The target is a putative pre-16S rRNA nuclease from Bacillota. Its binding site pairs a largely hydrophobic helical surface with neighboring loops and strands where charged and nonpolar residues sit side by side.

Target sequence: MRIMGLDLGTRTIGVAVSDETGFIARGVETIRRKGLENDLNRLTELVEAEEVGQFVLGYPKNMNGSIGDRARASEEFKTILEERFPSIPVVLWDERLSTVAAEKVLIEADLQRKKRKKIIDMMAAVVILQNYLDSPRRK

The binder is an antibody Fv, numbered sequentially along its heavy chain (HC) and light chain (LC).

Starting design: VH: QVQLQQSGPELVRPGASVKISCKASGYTLLFYWMNWVKQRPGQGLEWIGWILAVIGNTKYNEKFKGKATLTVDKSSSTAFMQLSSLTSEDSAVYFCATGQDGPLEYWGQGTTVTVSS VL: DIVMTQAAFSNPVTLGTSASISCRSSKSLLLSNGKSSLYWYLQRPGQSPQLLIYRADKRYSGVPDRFSGSGSGTDFALRISRVEAEDVGVYYCGQGLYGQLTFGTGTKLELK

Predicted complex (target, then binder):
Amino acid sequence: MRIMGLDLGTRTIGVAVSDETGFIARGVETIRRKGLENDLNRLTELVEAEEVGQFVLGYPKNMNGSIGDRARASEEFKTILEERFPSIPVVLWDERLSTVAAEKVLIEADLQRKKRKKIIDMMAAVVILQNYLDSPRRK
Amino acid sequence: QVQLQQSGPELVRPGASVKISCKASGYTLLFYWMNWVKQRPGQGLEWIGWILAVIGNTKYNEKFKGKATLTVDKSSSTAFMQLSSLTSEDSAVYFCATGQDGPLEYWGQGTTVTVSS
Amino acid sequence: DIVMTQAAFSNPVTLGTSASISCRSSKSLLLSNGKSSLYWYLQRPGQSPQLLIYRADKRYSGVPDRFSGSGSGTDFALRISRVEAEDVGVYYCGQGLYGQLTFGTGTKLELK
């Protein structure tokens, strides 16, 4: 079963999945949010298509380590995922500035600004998931 | 379609370093891992390590830690492997190889490194 | 560390007959979906390796149907029906499930 990385935004959800061996993350898509039910329906399709058995949800603490509004939104979304997908565990993964890191990578790859904007949230999910996959704390 | 073109043969002295390249066609290297594989004459395949271009993170076979260093230039879609402190045991063909989902689908043509006194 | 074991040589074969090459893994290669994460590669003389089989039994694009893979968990085989001269080379099994890529020791296919 694969691991799905999620970058939760106010307007988008970035989606990445692991390869079948759990070594590398690849981008899947950026979901444009159209209400919780529509968002969850799209996630359900992707979970089934990729045979997902775990979520890794970005947990963007403030830079001083405190819990802000974005981190609380992730905590709430974890609960929502657990209700919709009761057999799929959700791990919160502290990944501050994942969007900044993703944009830096896309600039280094010499992508035009318009193309970067289209995929930035998907790439942030790749960064989150890859950091999880590389961590010694991964189970 | 991904195509991998490696740099040409290298003849080097013991104790030196060598850096070989693997150029991928297009920007697909951004989303692919790049693996390096060693094959000494008449012997099997030995995995050296990988680099993931999107983050620049690496994983090495323990045998090659300190021997091999993997880097990537994202804008030119070129991966590099540097071998240091060369000995005769480093004389081999070195392949780069990649794929999207586990298996190594695409292989470079190989780069022969010969370490001689 | 995971060890992938192959015999160094297959029995020599006559053109048009079948050959079988075995691979044993020291640890299970089963995925949670019941498939096995095992690959087969062919290296022809003087060439780079090329992917033949993935997930133990799936032919890669462009691979002739005379190549078939079988097995599950720890014991695997590659079967070549109607062996042709271009099939001569070294066959490697491979895996990537346990934190690193591992190739089998290689099995040389020879013609009589």

Every structure and binding outcome here comes from computation rather than experiment. Each mutant is built on and compared with the current lead, initially the starting design.

The first mutant combines HC Phe31Tyr/Leu52Ile with LC Leu31Ile. In the lead, HC Phe31 rests on target Met122 and Met123, HC Leu52 on target Gln130, and LC Leu31 on target Glu20. Introducing these changes is predicted to lower binding sharply. No reliable bound structure emerges, so the new contacts are unknown. The added hydroxyl may suit the methionines poorly, or the isoleucines may branch in awkward places.

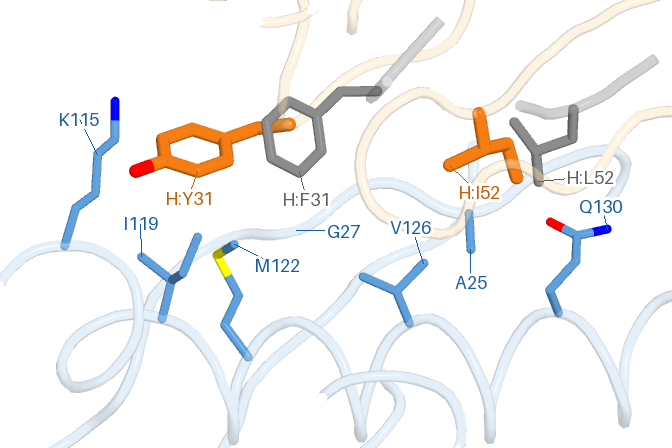
HC Phe31Tyr/Leu52Ile near target Ile119, Met122, Val126 and Gln130, with old side chains gray, new ones orange and target residues blue. Dashes in these pictures mark polar contacts in a single prediction; the text counts only contacts that most of the models share.

Next comes HC Phe31Ser/Gln100Glu with LC Arg55His. Besides the phenylalanine on the methionines, this replaces HC Gln100, which grazes target Ile24 and Arg26, and LC Arg55, which forms a salt bridge with target Glu20 close to target Arg2. The bottom line is much poorer predicted binding. The antibody's placement is uncertain, but losing both an aromatic contact and a charge pair is a plausible cause.

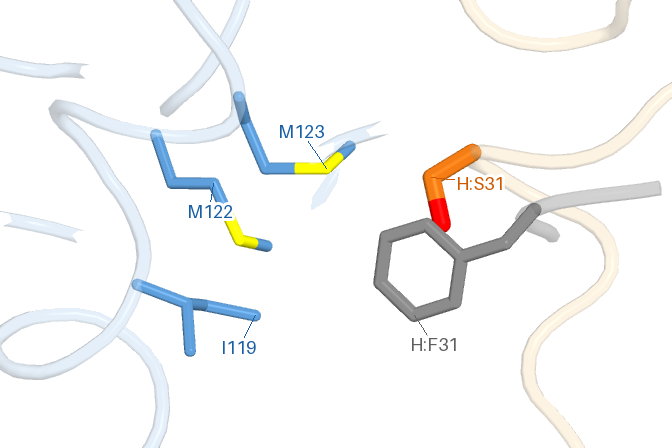
HC Phe31Ser beside target Ile119, Met122 and Met123.

HC Phe31Ala/Trp33Asn/Met34Ile stays within CDR-H1. HC Phe31 covers the target methionines and HC Trp33 lies against target Ile24, while HC Met34 makes no lasting contact. The expected effect on affinity is strongly detrimental. There is no dependable complex to inspect, though removing two large rings probably strips away useful hydrophobic surface.

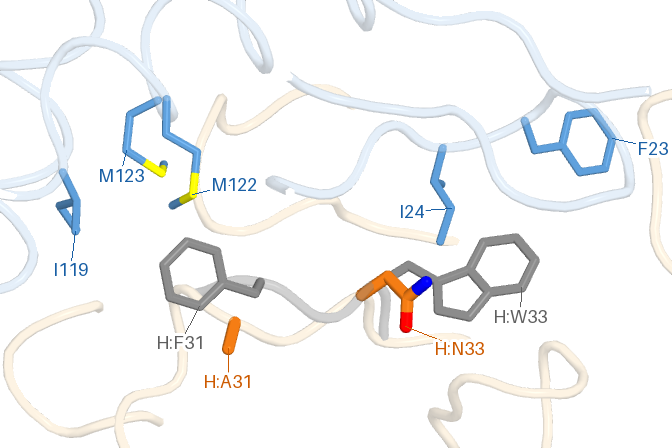
HC Phe31Ala/Trp33Asn, overlaid on the lead's pose, near target Phe23, Ile24, Met122 and Met123.

HC Leu52Ser with LC Arg55Pro replaces the leucine against target Gln130 and the arginine paired with target Glu20. This mutant is predicted to bind far less tightly than the current lead, and its position on the target is unresolved. Serine offers less packing surface, while proline cannot form the salt bridge and may distort CDR-L2.

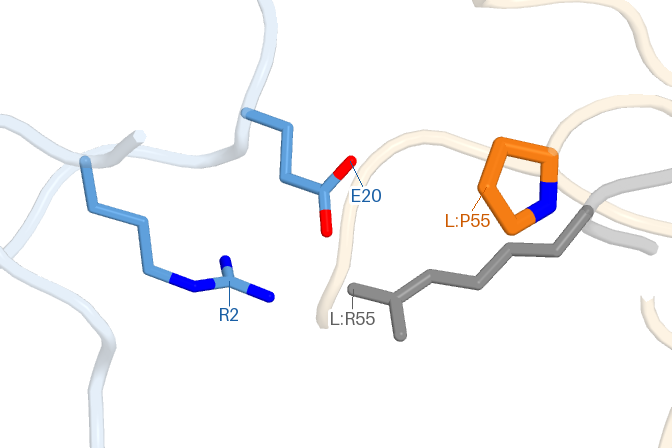
LC Arg55Pro with target Arg2 and Glu20.

LC Ser37Asp/Leu97Tyr/Gly99Thr faces a target loop. LC Ser37 hydrogen-bonds to target Glu20, LC Leu97 touches target Thr21, and LC Gly99 brushes target Phe23. These changes greatly weaken modelled affinity and leave no trustworthy pose. Aspartate could repel the glutamate, and the larger residues could crowd the loop.

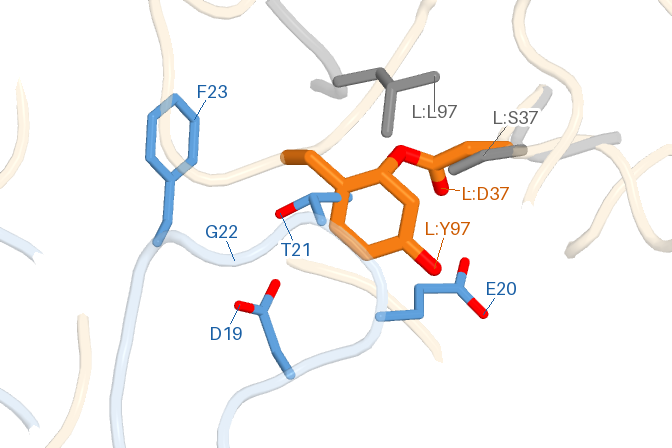
LC Ser37Asp/Leu97Tyr, overlaid on the lead's pose, along target Asp19 through Phe23.

HC Gly102Asp with LC Gly96Val/Leu97Phe addresses the same loop. HC Gly102 just reaches target Asp19, LC Gly96 skims target Thr21 and Phe23, and LC Leu97 sits against that threonine. Predicted affinity turns out lower. With the geometry unsettled, one can only suggest repulsion between the aspartates or too little room for the added bulk.

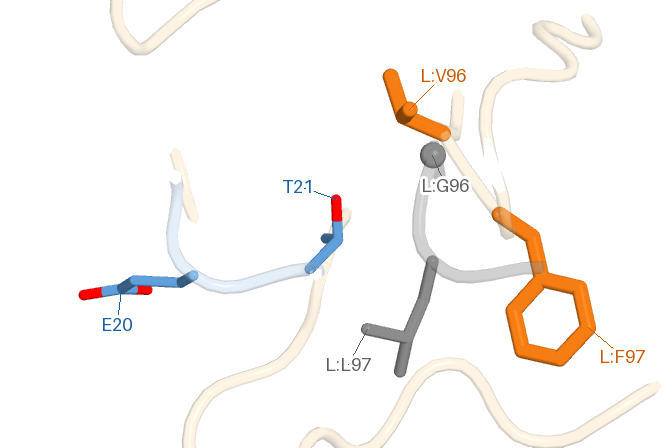
LC Gly96Val/Leu97Phe near target Glu20 and Thr21.

Another mutant joins HC Leu30Asn/Trp33Asn to LC Gln100Thr. HC Leu30 nestles against target Val105 and Ala109, HC Trp33 meets target Ile24, and LC Gln100 has no consistent target partner. Introducing this set is expected to reduce binding greatly. No clear binding mode is found, perhaps because polar asparagines are poor substitutes against these nonpolar patches.

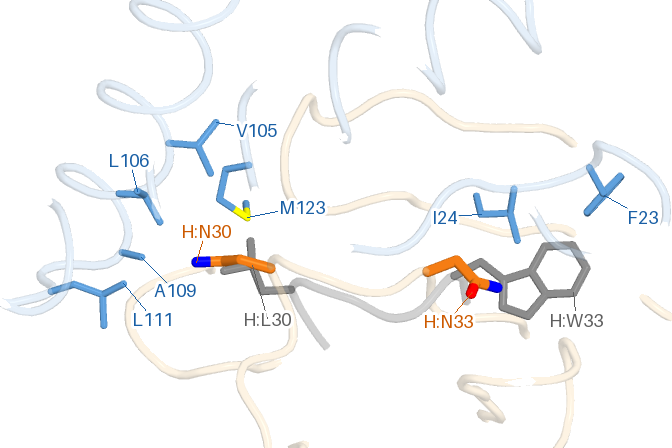
HC Leu30Asn/Trp33Asn with target Ile24, Val105 and Ala109.

HC Asn57Ser with LC Arg55Thr/Gly96Ala alters, respectively, a hydrogen-bond partner of target Asp134, the salt-bridge partner of target Glu20, and the glycine near target Thr21 and Phe23. The bottom line is poorer computed binding, without a reliable view of the new contacts. Losing the arginine's charge is a reasonable suspect, although the changes cannot be separated.

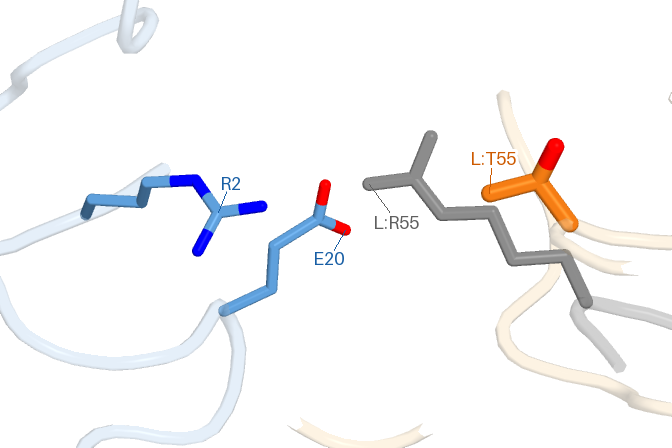
LC Arg55Thr beside target Arg2 and Glu20.

HC Trp33Leu/Val54Ala/Asp101Phe spans the heavy-chain CDRs. HC Trp33 contacts target Ile24, and HC Val54 contacts target Met123 and Val126. HC Asp101 pairs with target Arg2 and hydrogen-bonds to the backbone of target Glu20, despite the acidic side chains nearby. The predicted effect on affinity is severely detrimental, and the complex is poorly defined. Phenylalanine cannot replace those polar interactions, and the smaller hydrophobic residues may leave gaps.

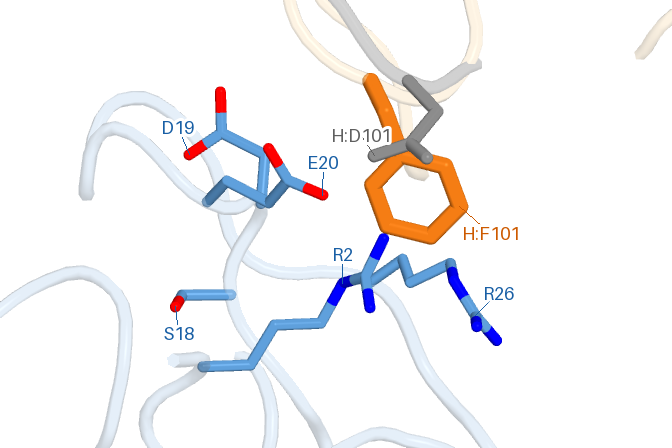
HC Asp101Phe among target Arg2, Asp19, Glu20 and Arg26.

HC Asn57Ser returns, now with LC Lys35His/Tyr98Gln. HC Asn57 hydrogen-bonds to target Asp134, LC Lys35 has no stable contact, and LC Tyr98 only grazes target Phe23. This mutant is predicted to bind far more tightly than the current lead and takes its place, carrying all three changes forward.

HC Ser57 keeps the hydrogen bond, LC Gln98 settles against target Phe23, and LC His35 remains unengaged. The slimmer, flexible glutamine may fit the loop better than tyrosine, though no single change can claim the gain. The result also suggests that the earlier loss with HC Ser57 owed more to its LC companions.

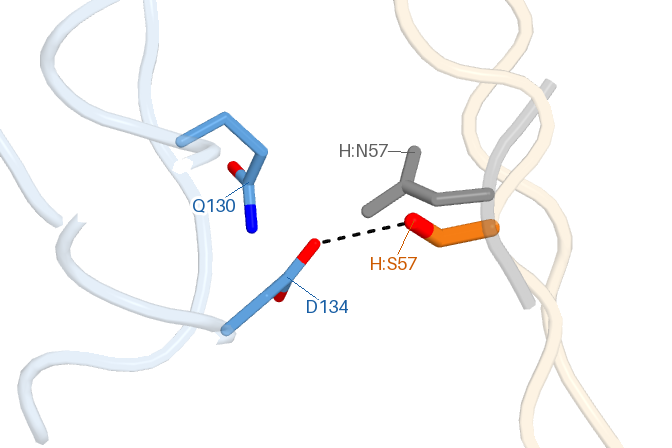
HC Asn57Ser with target Gln130 and Asp134.

On this lead comes HC Gln100Glu/Gly102Phe with LC Ser36Asn. HC Gln100 lightly touches target Arg26, HC Gly102 skims target Asp19, and LC Ser36 has no regular contact. Computed affinity turns out much lower, with no convincing bound arrangement. Both mutants that replace HC Gly102 have fared worse, hinting that this position needs glycine's small size or backbone freedom.

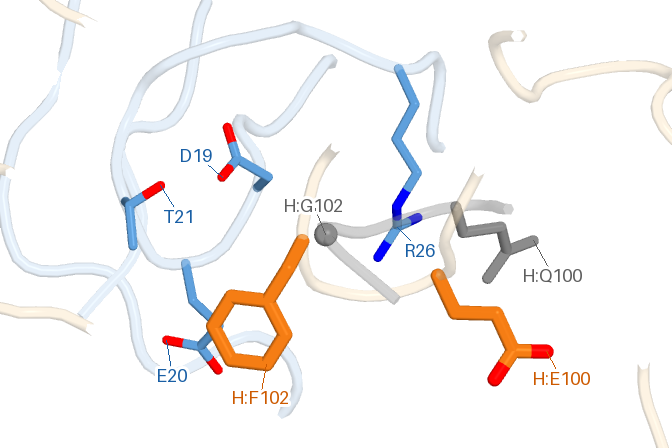
HC Gln100Glu/Gly102Phe near target Asp19, Glu20, Thr21 and Arg26.

Next is HC Leu30Val/Ile55Ala/Gln100Glu. In the current lead, HC Leu30 lies against target Ala109 and Met123, HC Ile55 meets target Gln130, and HC Gln100 just reaches target Arg26. The combination improves predicted affinity and becomes the lead.

HC Val30 now contacts target Val105 and Ala109, and HC Ala55 still touches target Gln130. HC Glu100 only brushes target Arg26, so any charge attraction is probably loose. Neighbors shift too: HC Phe31 trades target Met122 for Ile119, HC Val54 trades target Val126 for Val105, and HC Trp33 gains target Phe23. Smaller side chains that remain nonpolar may let the heavy chain seat more comfortably on the helices.

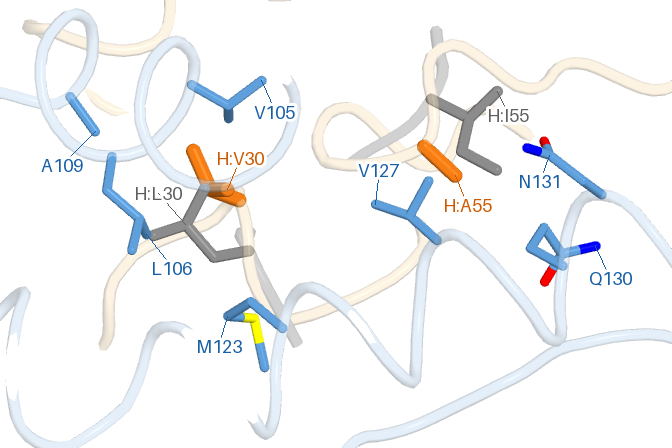
HC Leu30Val/Ile55Ala near target Val105, Ala109, Met123 and Gln130.

HC Thr28Glu/Leu52Met/Val54Met follows. HC Thr28 has no persistent contact, HC Leu52 touches target Ile24 and Gln130, and HC Val54 touches target Val105 and Met123. Introducing these changes is predicted to cut binding steeply, leaving the pose in doubt. Long, flexible methionines may fit poorly where compact, branched residues sit, although the new charge could also matter.

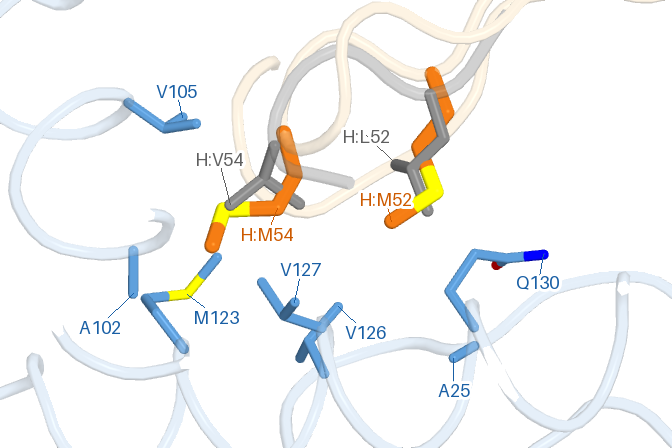
HC Leu52Met/Val54Met near target Val105, Met123, Val126 and Gln130.

HC Gly56Asn/Pro103Arg changes residues in CDR-H2 and CDR-H3, neither in steady contact with the target. The bottom line is improved predicted binding, and both changes are kept. Neither new residue engages the target steadily either. HC Trp33 loses its contact with target Phe23, while HC Asp101 no longer sits against the like-charged target Asp19. A loop adjustment might ease that repulsion, but direct contacts do not explain the gain.

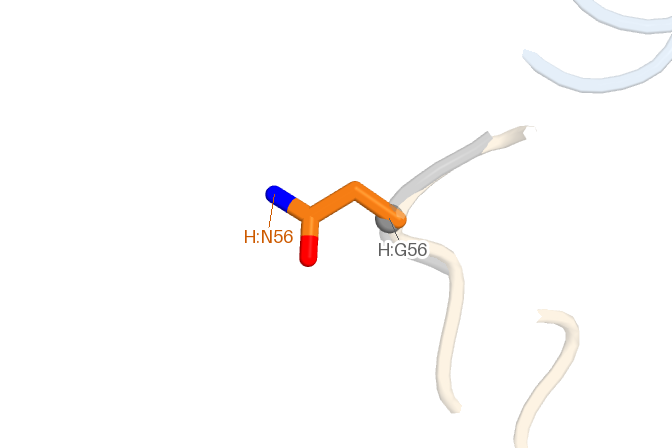
HC Gly56Asn, with no target residue close enough to be drawn.

That mutant is the best design overall, with a confidently modelled interface and far better predicted binding than the start. It carries HC Leu30Val/Ile55Ala/Gly56Asn/Asn57Ser/Gln100Glu/Pro103Arg and LC Lys35His/Tyr98Gln.

Final design: VH: QVQLQQSGPELVRPGASVKISCKASGYTLVFYWMNWVKQRPGQGLEWIGWILAVANSTKYNEKFKGKATLTVDKSSSTAFMQLSSLTSEDSAVYFCATGEDGRLEYWGQGTTVTVSS VL: DIVMTQAAFSNPVTLGTSASISCRSSKSLLLSNGHSSLYWYLQRPGQSPQLLIYRADKRYSGVPDRFSGSGSGTDFALRISRVEAEDVGVYYCGQGLQGQLTFGTGTKLELK

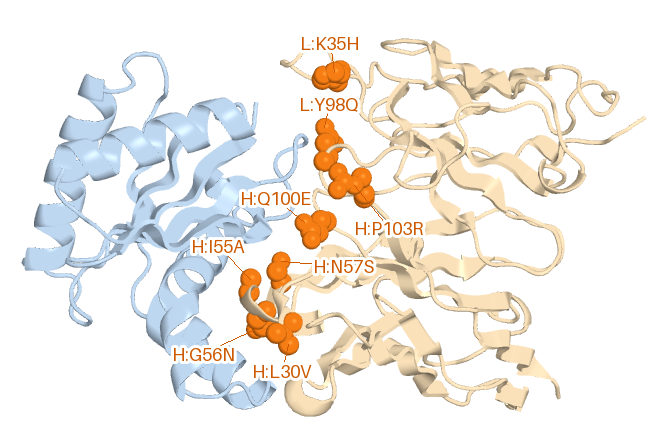
The final complex, with the target pale blue, the binder pale orange and side chains that differ from the start as orange spheres.

Against this target's helices, the predictions favor closely fitted nonpolar residues. That means phenylalanine at HC 31 against target Leu106, Ile119 and Met123, compact valines at HC 30 and 54 around target Val105, and as little as alanine at HC 55. HC Trp33, Trp50 and Leu52 cover target Ile24. On the adjacent loop, LC Leu31 and Leu97 meet target Glu20 and Thr21, and glutamine is compatible at LC 98.

They also favor matched polar partners: an acid at HC 101 for target Arg2 and Arg26, LC Arg55 and Asn33 for target Glu20, and a small hydrogen-bonding residue at HC 57 for target Asp134. Framework residue HC Lys74, never varied, adds a salt bridge to target Glu108.

Because every mutant combines changes, these preferences remain inferences. The predictions argue against removing the CDR-H1 aromatic rings, giving up salt bridges, placing methionines at HC 52 and 54, or bringing extra bulk or negative charge against the target loop from Asp19 to Phe23.